# Mutating a nanobody against a Planctomycetota prolyl isomerase

The target is a peptidyl-prolyl cis-trans isomerase from Planctomycetota, or possibly one domain of it. Such enzymes speed up rotation about the peptide bond preceding proline.

Target sequence: MNLGLNASRRHLLSLSCLATALLYCTGCSQLMPGPPAPAADADPEFTTTDSGLKYRILRQSDGVKPKPGQHVKVDYEGRLDDGTLFDSSYQKGTSAIFSLDDVVAGWTEGLRYVGEGGMIELEIPSELGYGAAGKPPTIPRDATLHFTVELIRVFPHPR

The site is an aromatic-rich pocket of strands and helices, bordered by loops. The binder is a 126-residue nanobody that reaches it mainly through CDR3.

Starting nanobody: QVQLQESGGGLVQAGGSLRLSCAASERTFSTLDMGWFRQGPGKEREFAAAISWSGGSTYYADSVKGRFTISRDNDKNTVYLQMNSLKPDDTAVYYCAANDHLVVVRLRSRESYNYWGQGTQVTVSS

All structures and changes in binding here are computed predictions, not measurements. Numbering is sequential along each chain, not by an antibody scheme. Mutations are always in the binder, and target residues are labelled as such.

## Trial 1: Val104 to Trp, Ser109 to Val

Consider Val104 to Trp with Ser109 to Val, which is predicted to worsen binding sharply. In the starting CDR3, Val104 rests against target Phe98 and Ser109 hydrogen-bonds to target Asp102. The variant has no reliable pose, but added bulk and a lost hydroxyl are both plausible causes.

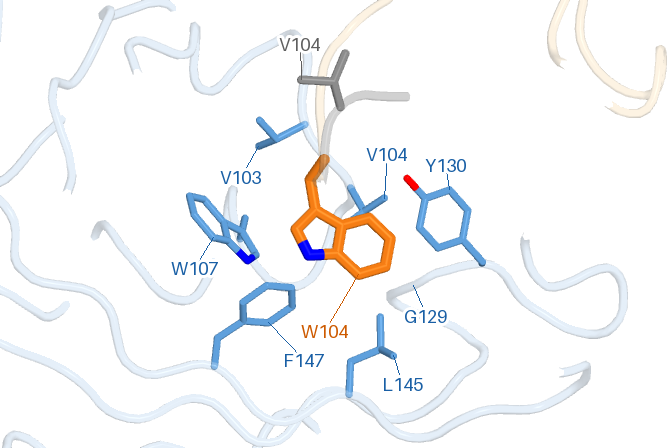
Val104 to Trp near target Trp107, Tyr130 and Phe147, with the old side chain gray, the new one orange and target residues blue. Here and below, any dashes link polar atoms that lie close in one sampled model; a bond that most other predictions lack is treated as absent in the text.

## Trial 2: Val103 to Ala, Val104 to Tyr

With Val103 to Ala and Val104 to Tyr, predicted association seems to deteriorate badly. Binder Val103 normally nestles among target Phe98, Val103, Trp107 and Phe147. Alanine probably underfills that pocket while tyrosine crowds it, though the model cannot place this variant confidently.

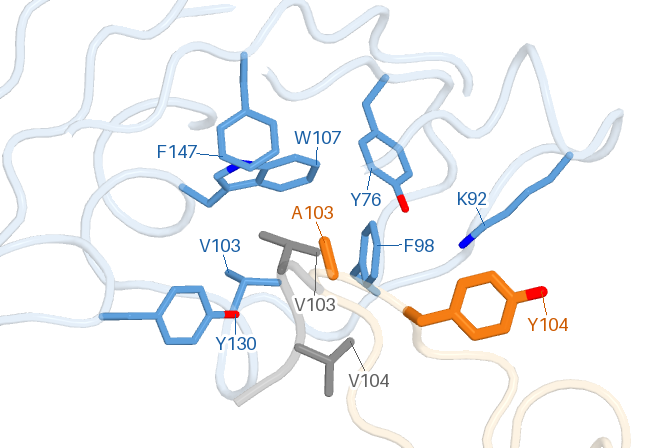
Val103 to Ala and Val104 to Tyr, with target Phe98, Trp107 and Phe147.

## Trial 3: Leu102 to Phe, Val104 to Gly

Leu102 to Phe plus Val104 to Gly versus the current lead: a large predicted advantage to the lead. Leu102, in CDR3, lies against target Phe86, Lys135 and Thr138. Again no dependable pose emerges. A ring may fit poorly there, and glycine leaves no side chain to meet target Phe98.

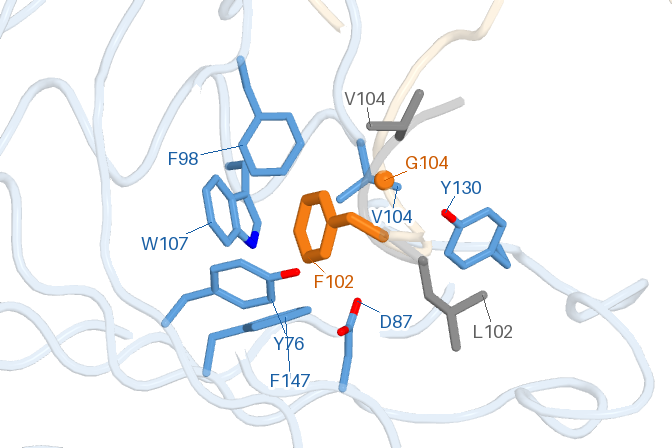
Leu102 to Phe and Val104 to Gly, with target Asp87, Phe98 and Tyr130.

## Trial 4: Trp53 to Tyr, Val105 to Arg

The Trp53 to Tyr, Val105 to Arg mutant is expected to bind more avidly, and becomes the current lead. In CDR2, tyrosine keeps tryptophan's packing on target Lys135 and Pro136, reaches Pro137, and adds hydrogen bonds to that loop's backbone. Arg105 preserves valine's backbone bond to target Asp102 and contact with target Val104 and Tyr130, presumably using its aliphatic stem. Either mutation could supply the gain.

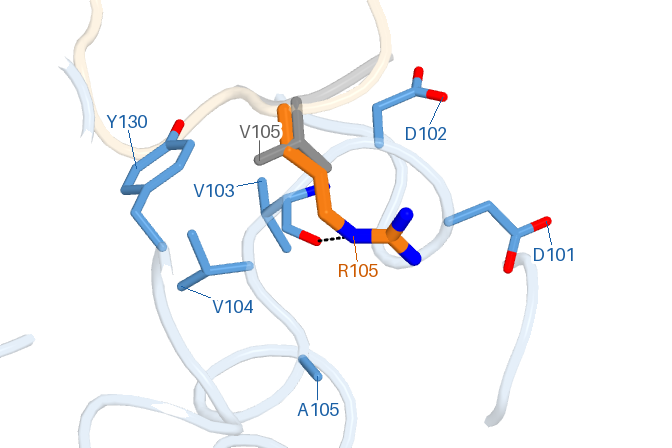
Val105 to Arg beside target Asp102, Val104 and Tyr130.

## Trial 5: His101 to Leu, Arg105 to Asn

With His101 to Leu and Arg105 to Asn, the binder likely ranks far below the current lead. His101, in CDR3, hydrogen-bonds to target Tyr76 and sits against target Lys92 and Phe98. Leucine cannot make that bond and only grazes the area. Asn105 keeps its backbone bond but loses contact with target Val104 and Tyr130.

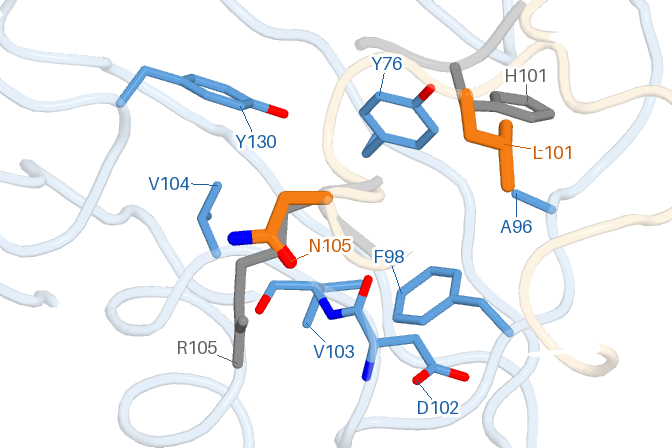
His101 to Leu and Arg105 to Asn, with target Tyr76, Phe98 and Tyr130.

## Trial 6: Val103 to Thr, Val104 to Phe

Consider Val103 to Thr with Val104 to Phe, which greatly weakens predicted binding. No convincing pose results. Threonine would put a hydroxyl into a greasy pocket, and this is another failed pairing that replaces binder Val104, suggesting a narrow size tolerance there.

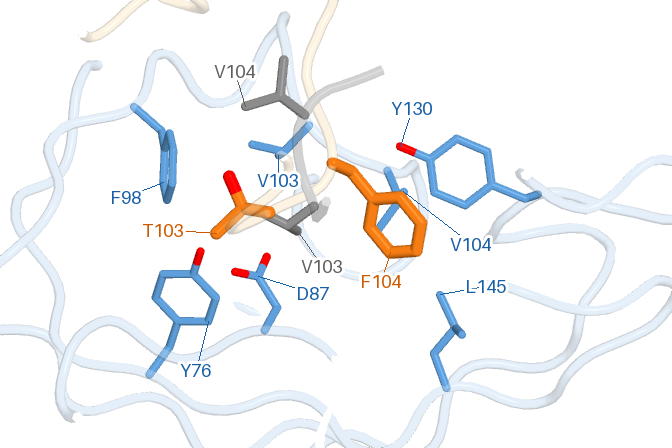
Val103 to Thr and Val104 to Phe, laid onto the earlier design's pose, with target Phe98 and Tyr130.

## Trial 7: His101 to Tyr, Leu102 to Val

With His101 to Tyr and Leu102 to Val, modelled association deteriorates severely. The pose shifts: Tyr101 trades target Tyr76 for a bond to Thr138, and Val102 leaves target Phe86 for Phe98. The salt bridge from CDR1 Asp33 to target Lys135 also breaks. The larger ring may displace the loop, but this pair cannot establish that.

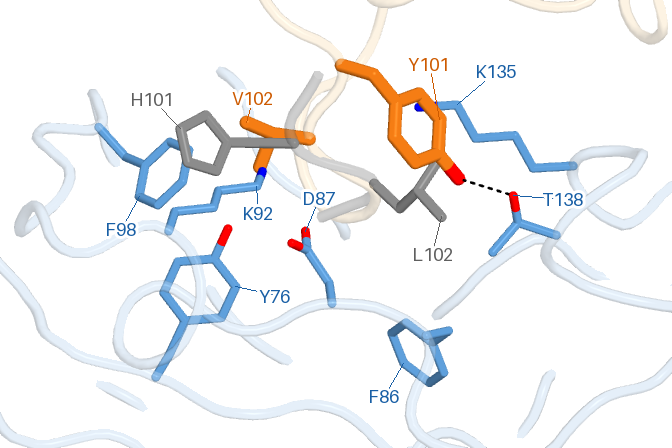
Leu102 to Val and His101 to Tyr, with target Tyr76, Phe86, Phe98 and Thr138.

## Trial 8: His101 to Tyr, Arg105 to Asn

His101 to Tyr plus Arg105 to Asn versus the current lead: predicted advantage to the lead. Tyr101 fits against target Tyr76, Lys92, Ala96 and Phe98, but lacks histidine's hydrogen bond. Asn105 retains arginine's contacts, making position 101 the likelier cause.

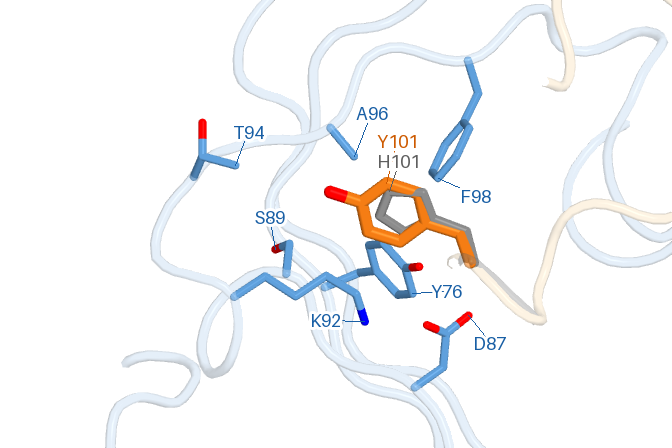
His101 to Tyr among target Tyr76, Lys92, Ala96 and Phe98.

## Trial 9: Arg105 to Asn, Leu107 to Gly

The Arg105 to Asn, Leu107 to Gly mutant is predicted to bind about as well as the current lead, which stays. Asn105 reproduces arginine's contacts. Leu107 has no stable target contact, and glycine only brushes target Asp102. Asparagine thus looks tolerable, pointing to histidine's loss in trials 5 and 8.

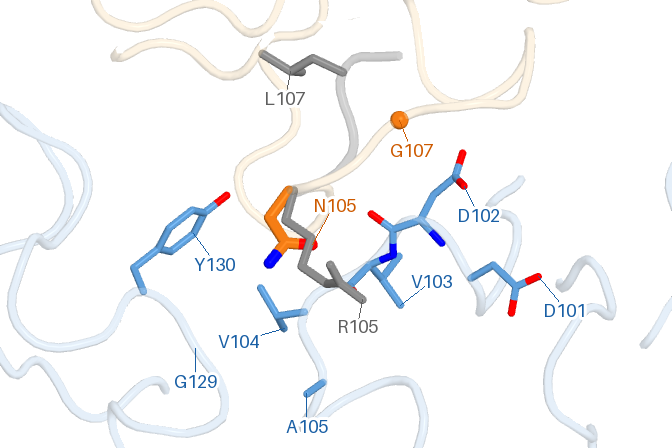
Arg105 to Asn and Leu107 to Gly, near target Asp102, Val104 and Tyr130.

## Trial 10: Ser54 to Gly, Glu111 to Ser

With Ser54 to Gly and Glu111 to Ser, the binder likely ranks above the current lead, and replaces it. Glu111, in CDR3, touches target His71 but puts a negative charge near target Asp102. Serine hydrogen-bonds to that aspartate instead, and binder Ser112 regains its own bond to it. Position 54 only skims the target's prolines either way, so relieved repulsion is the likelier explanation.

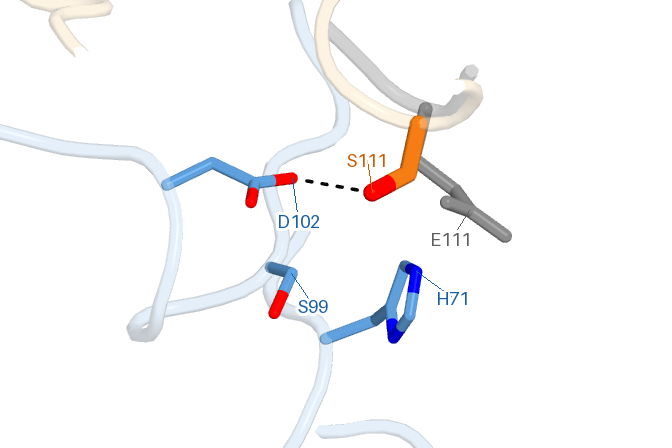
Glu111 to Ser, with target His71, Ser99 and Asp102.

## Trial 11: Asp33 to Thr, Ser112 to Val

Consider Asp33 to Thr with Ser112 to Val, which worsens predicted binding considerably. Threonine gives up the salt bridge to target Lys135, while valine meets target Asp102 with a nonpolar surface instead of a hydrogen bond. Both charged residues lose a partner, and either loss could dominate.

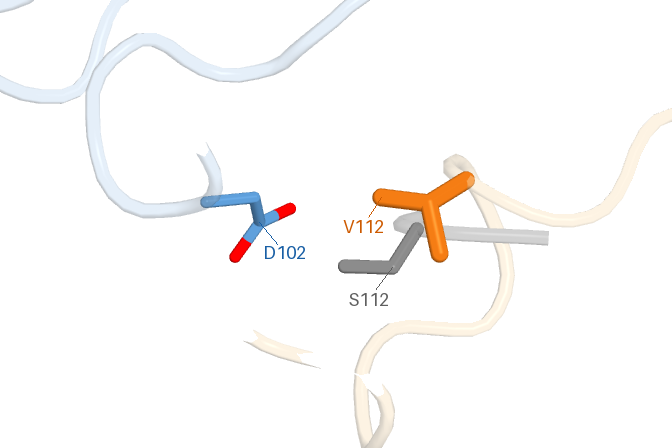
Ser112 to Val beside target Asp102.

## Trial 12: Gly54 to Asn, Leu102 to Ala

With Gly54 to Asn and Leu102 to Ala, computed association falls off steeply. Asn54 gains packing on target Pro137, but Ala102 touches target Phe98 instead of Phe86 and loses leucine's backbone bonds to target Asp87 and Tyr130. Alanine may be too small to seat the loop.

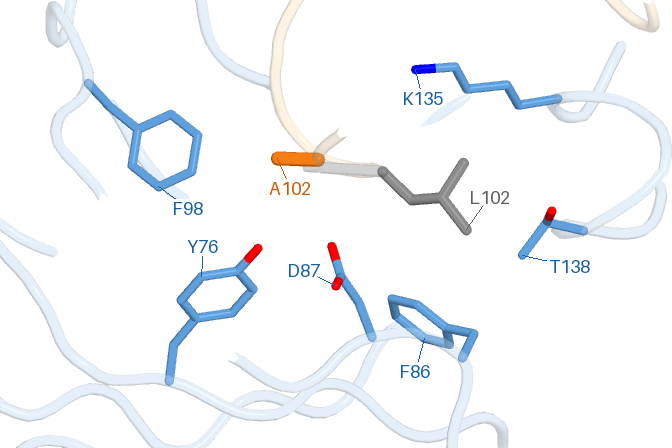
Leu102 to Ala, with target Phe86, Asp87 and Phe98.

## Trial 13: Gly54 to Phe, Ser112 to His

Gly54 to Phe plus Ser112 to His versus the current lead: the lead wins by a wide predicted margin. Phe54 leans on target Pro136, and His112 swaps serine's bond to target Asp102 for one to the target Ser99 backbone. Meanwhile, binder Tyr53, His101 and Val103 all lose some packing, so the added bulk may disturb better contacts than it creates.

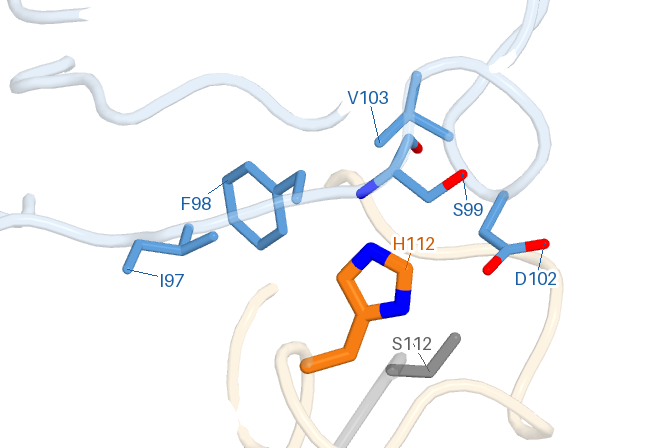
Ser112 to His, with target Phe98, Ser99 and Asp102.

## Trial 14: Tyr53 to Met, Leu102 to Val

The Tyr53 to Met, Leu102 to Val mutant is expected to bind more tightly, and becomes the current lead. Methionine drops tyrosine's hydrogen bonds but still lies against target Lys135 and Pro137. Val102 keeps leucine's backbone bonds and contact with target Phe86, exchanging Lys135 for Ile139. Binder Asp100 also regains a salt bridge to target Lys92. Neither mutation is isolated, but valine evidently can fit when His101 is retained, unlike in trial 7.

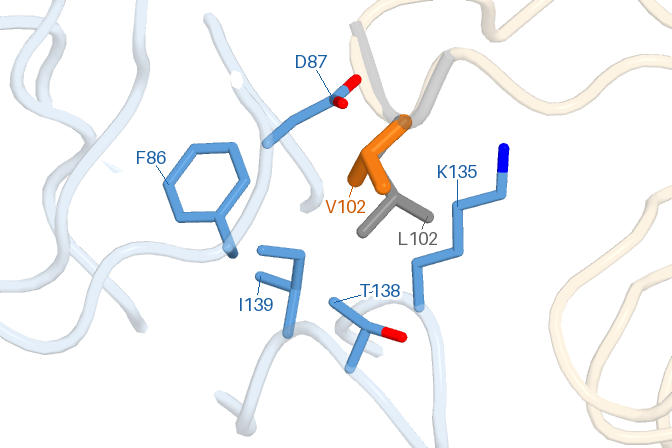
Leu102 to Val, with target Phe86, Asp87, Thr138 and Ile139.

## Trial 15: Asn99 to Asp, Arg106 to Ile

With Asn99 to Asp and Arg106 to Ile, the binder likely ranks far below the current lead. CDR3 position 99 has no lasting target contact either way. Ile106 keeps the backbone bond to target Asp102 but removes a positive charge beside it, and binder His101 loses its bond to target Tyr76. Both mutations make the loop more negative, which may suit this acidic edge poorly.

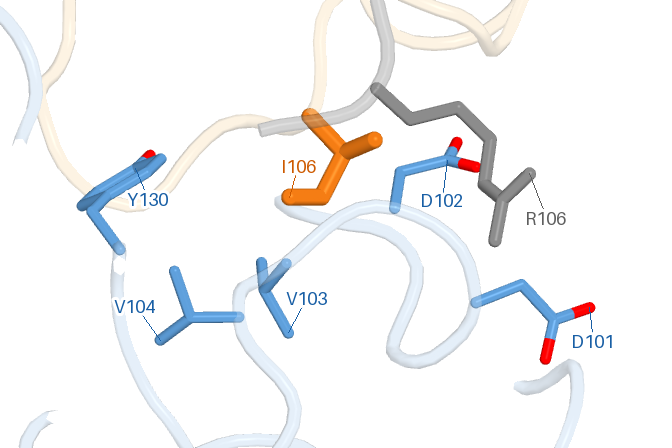
Arg106 to Ile near target Asp101, Asp102 and Val103.

## Trial 16: Ser30 to Val, Ser111 to Ile

Consider Ser30 to Val with Ser111 to Ile, which leaves predicted binding about unchanged, so the current lead stays. In CDR1, valine firms up serine's faint contact with target Pro137. Ile111 exchanges the bond to target Asp102 for packing on target His71 and Ile97, perhaps an even trade.

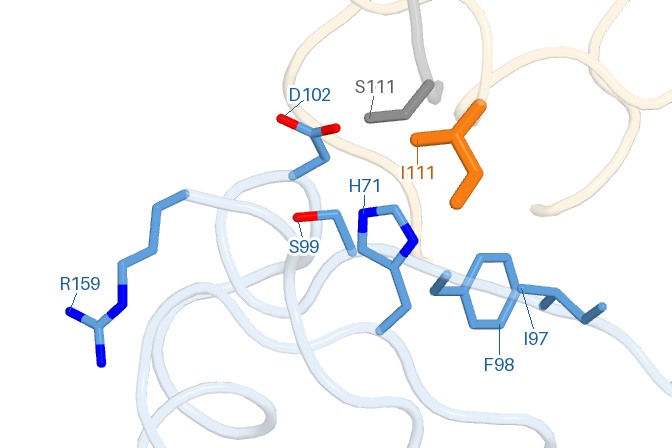
Ser111 to Ile, with target His71, Ile97 and Asp102.

## The final design and what the target wants

The best design comes from trial 14 and is predicted to bind far better than the start, with a confidently modelled interface. It carries Trp53 to Met, Ser54 to Gly, Leu102 to Val, Val105 to Arg and Glu111 to Ser.

Final nanobody: QVQLQESGGGLVQAGGSLRLSCAASERTFSTLDMGWFRQGPGKEREFAAAISMGGGSTYYADSVKGRFTISRDNDKNTVYLQMNSLKPDDTAVYYCAANDHVVVRRLRSRSSYNYWGQGTQVTVSS

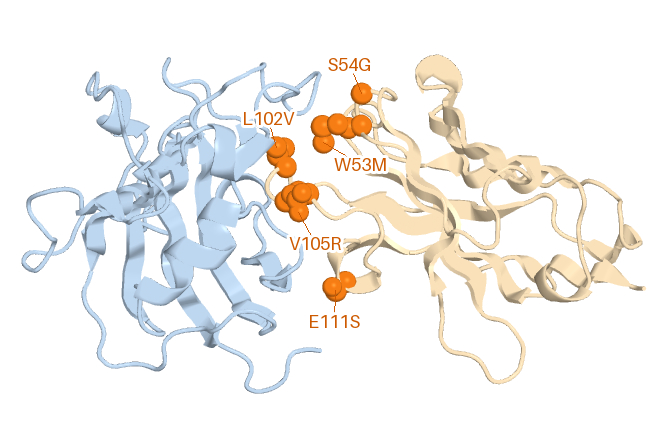
The final complex, with the target pale blue, the binder pale orange and side chains that differ from the start as orange spheres.

With the caveat that every mutation was tried in a pair, the predictions favor a compact aliphatic core in CDR3: valine or leucine at binder position 102 against target Phe86, and valines at 103 and 104 against target Phe98. Binder His101 seems best kept for its bond to target Tyr76. Positions 105 and 53 are more forgiving, with methionine or tyrosine at 53 covering the target's proline loop.

Around that core, the predictions favor binder Asp33 and Asp100 opposite target Lys135 and Lys92, and binder Arg106, Ser109 and Ser112 around target Asp102. Binder position 111 appears to prefer an uncharged residue, and 54 a small one. They disfavor aromatic side chains at binder positions 102 and 104, shrinking the core to alanine or glycine, polarity at 103, and negative charge near target Asp102.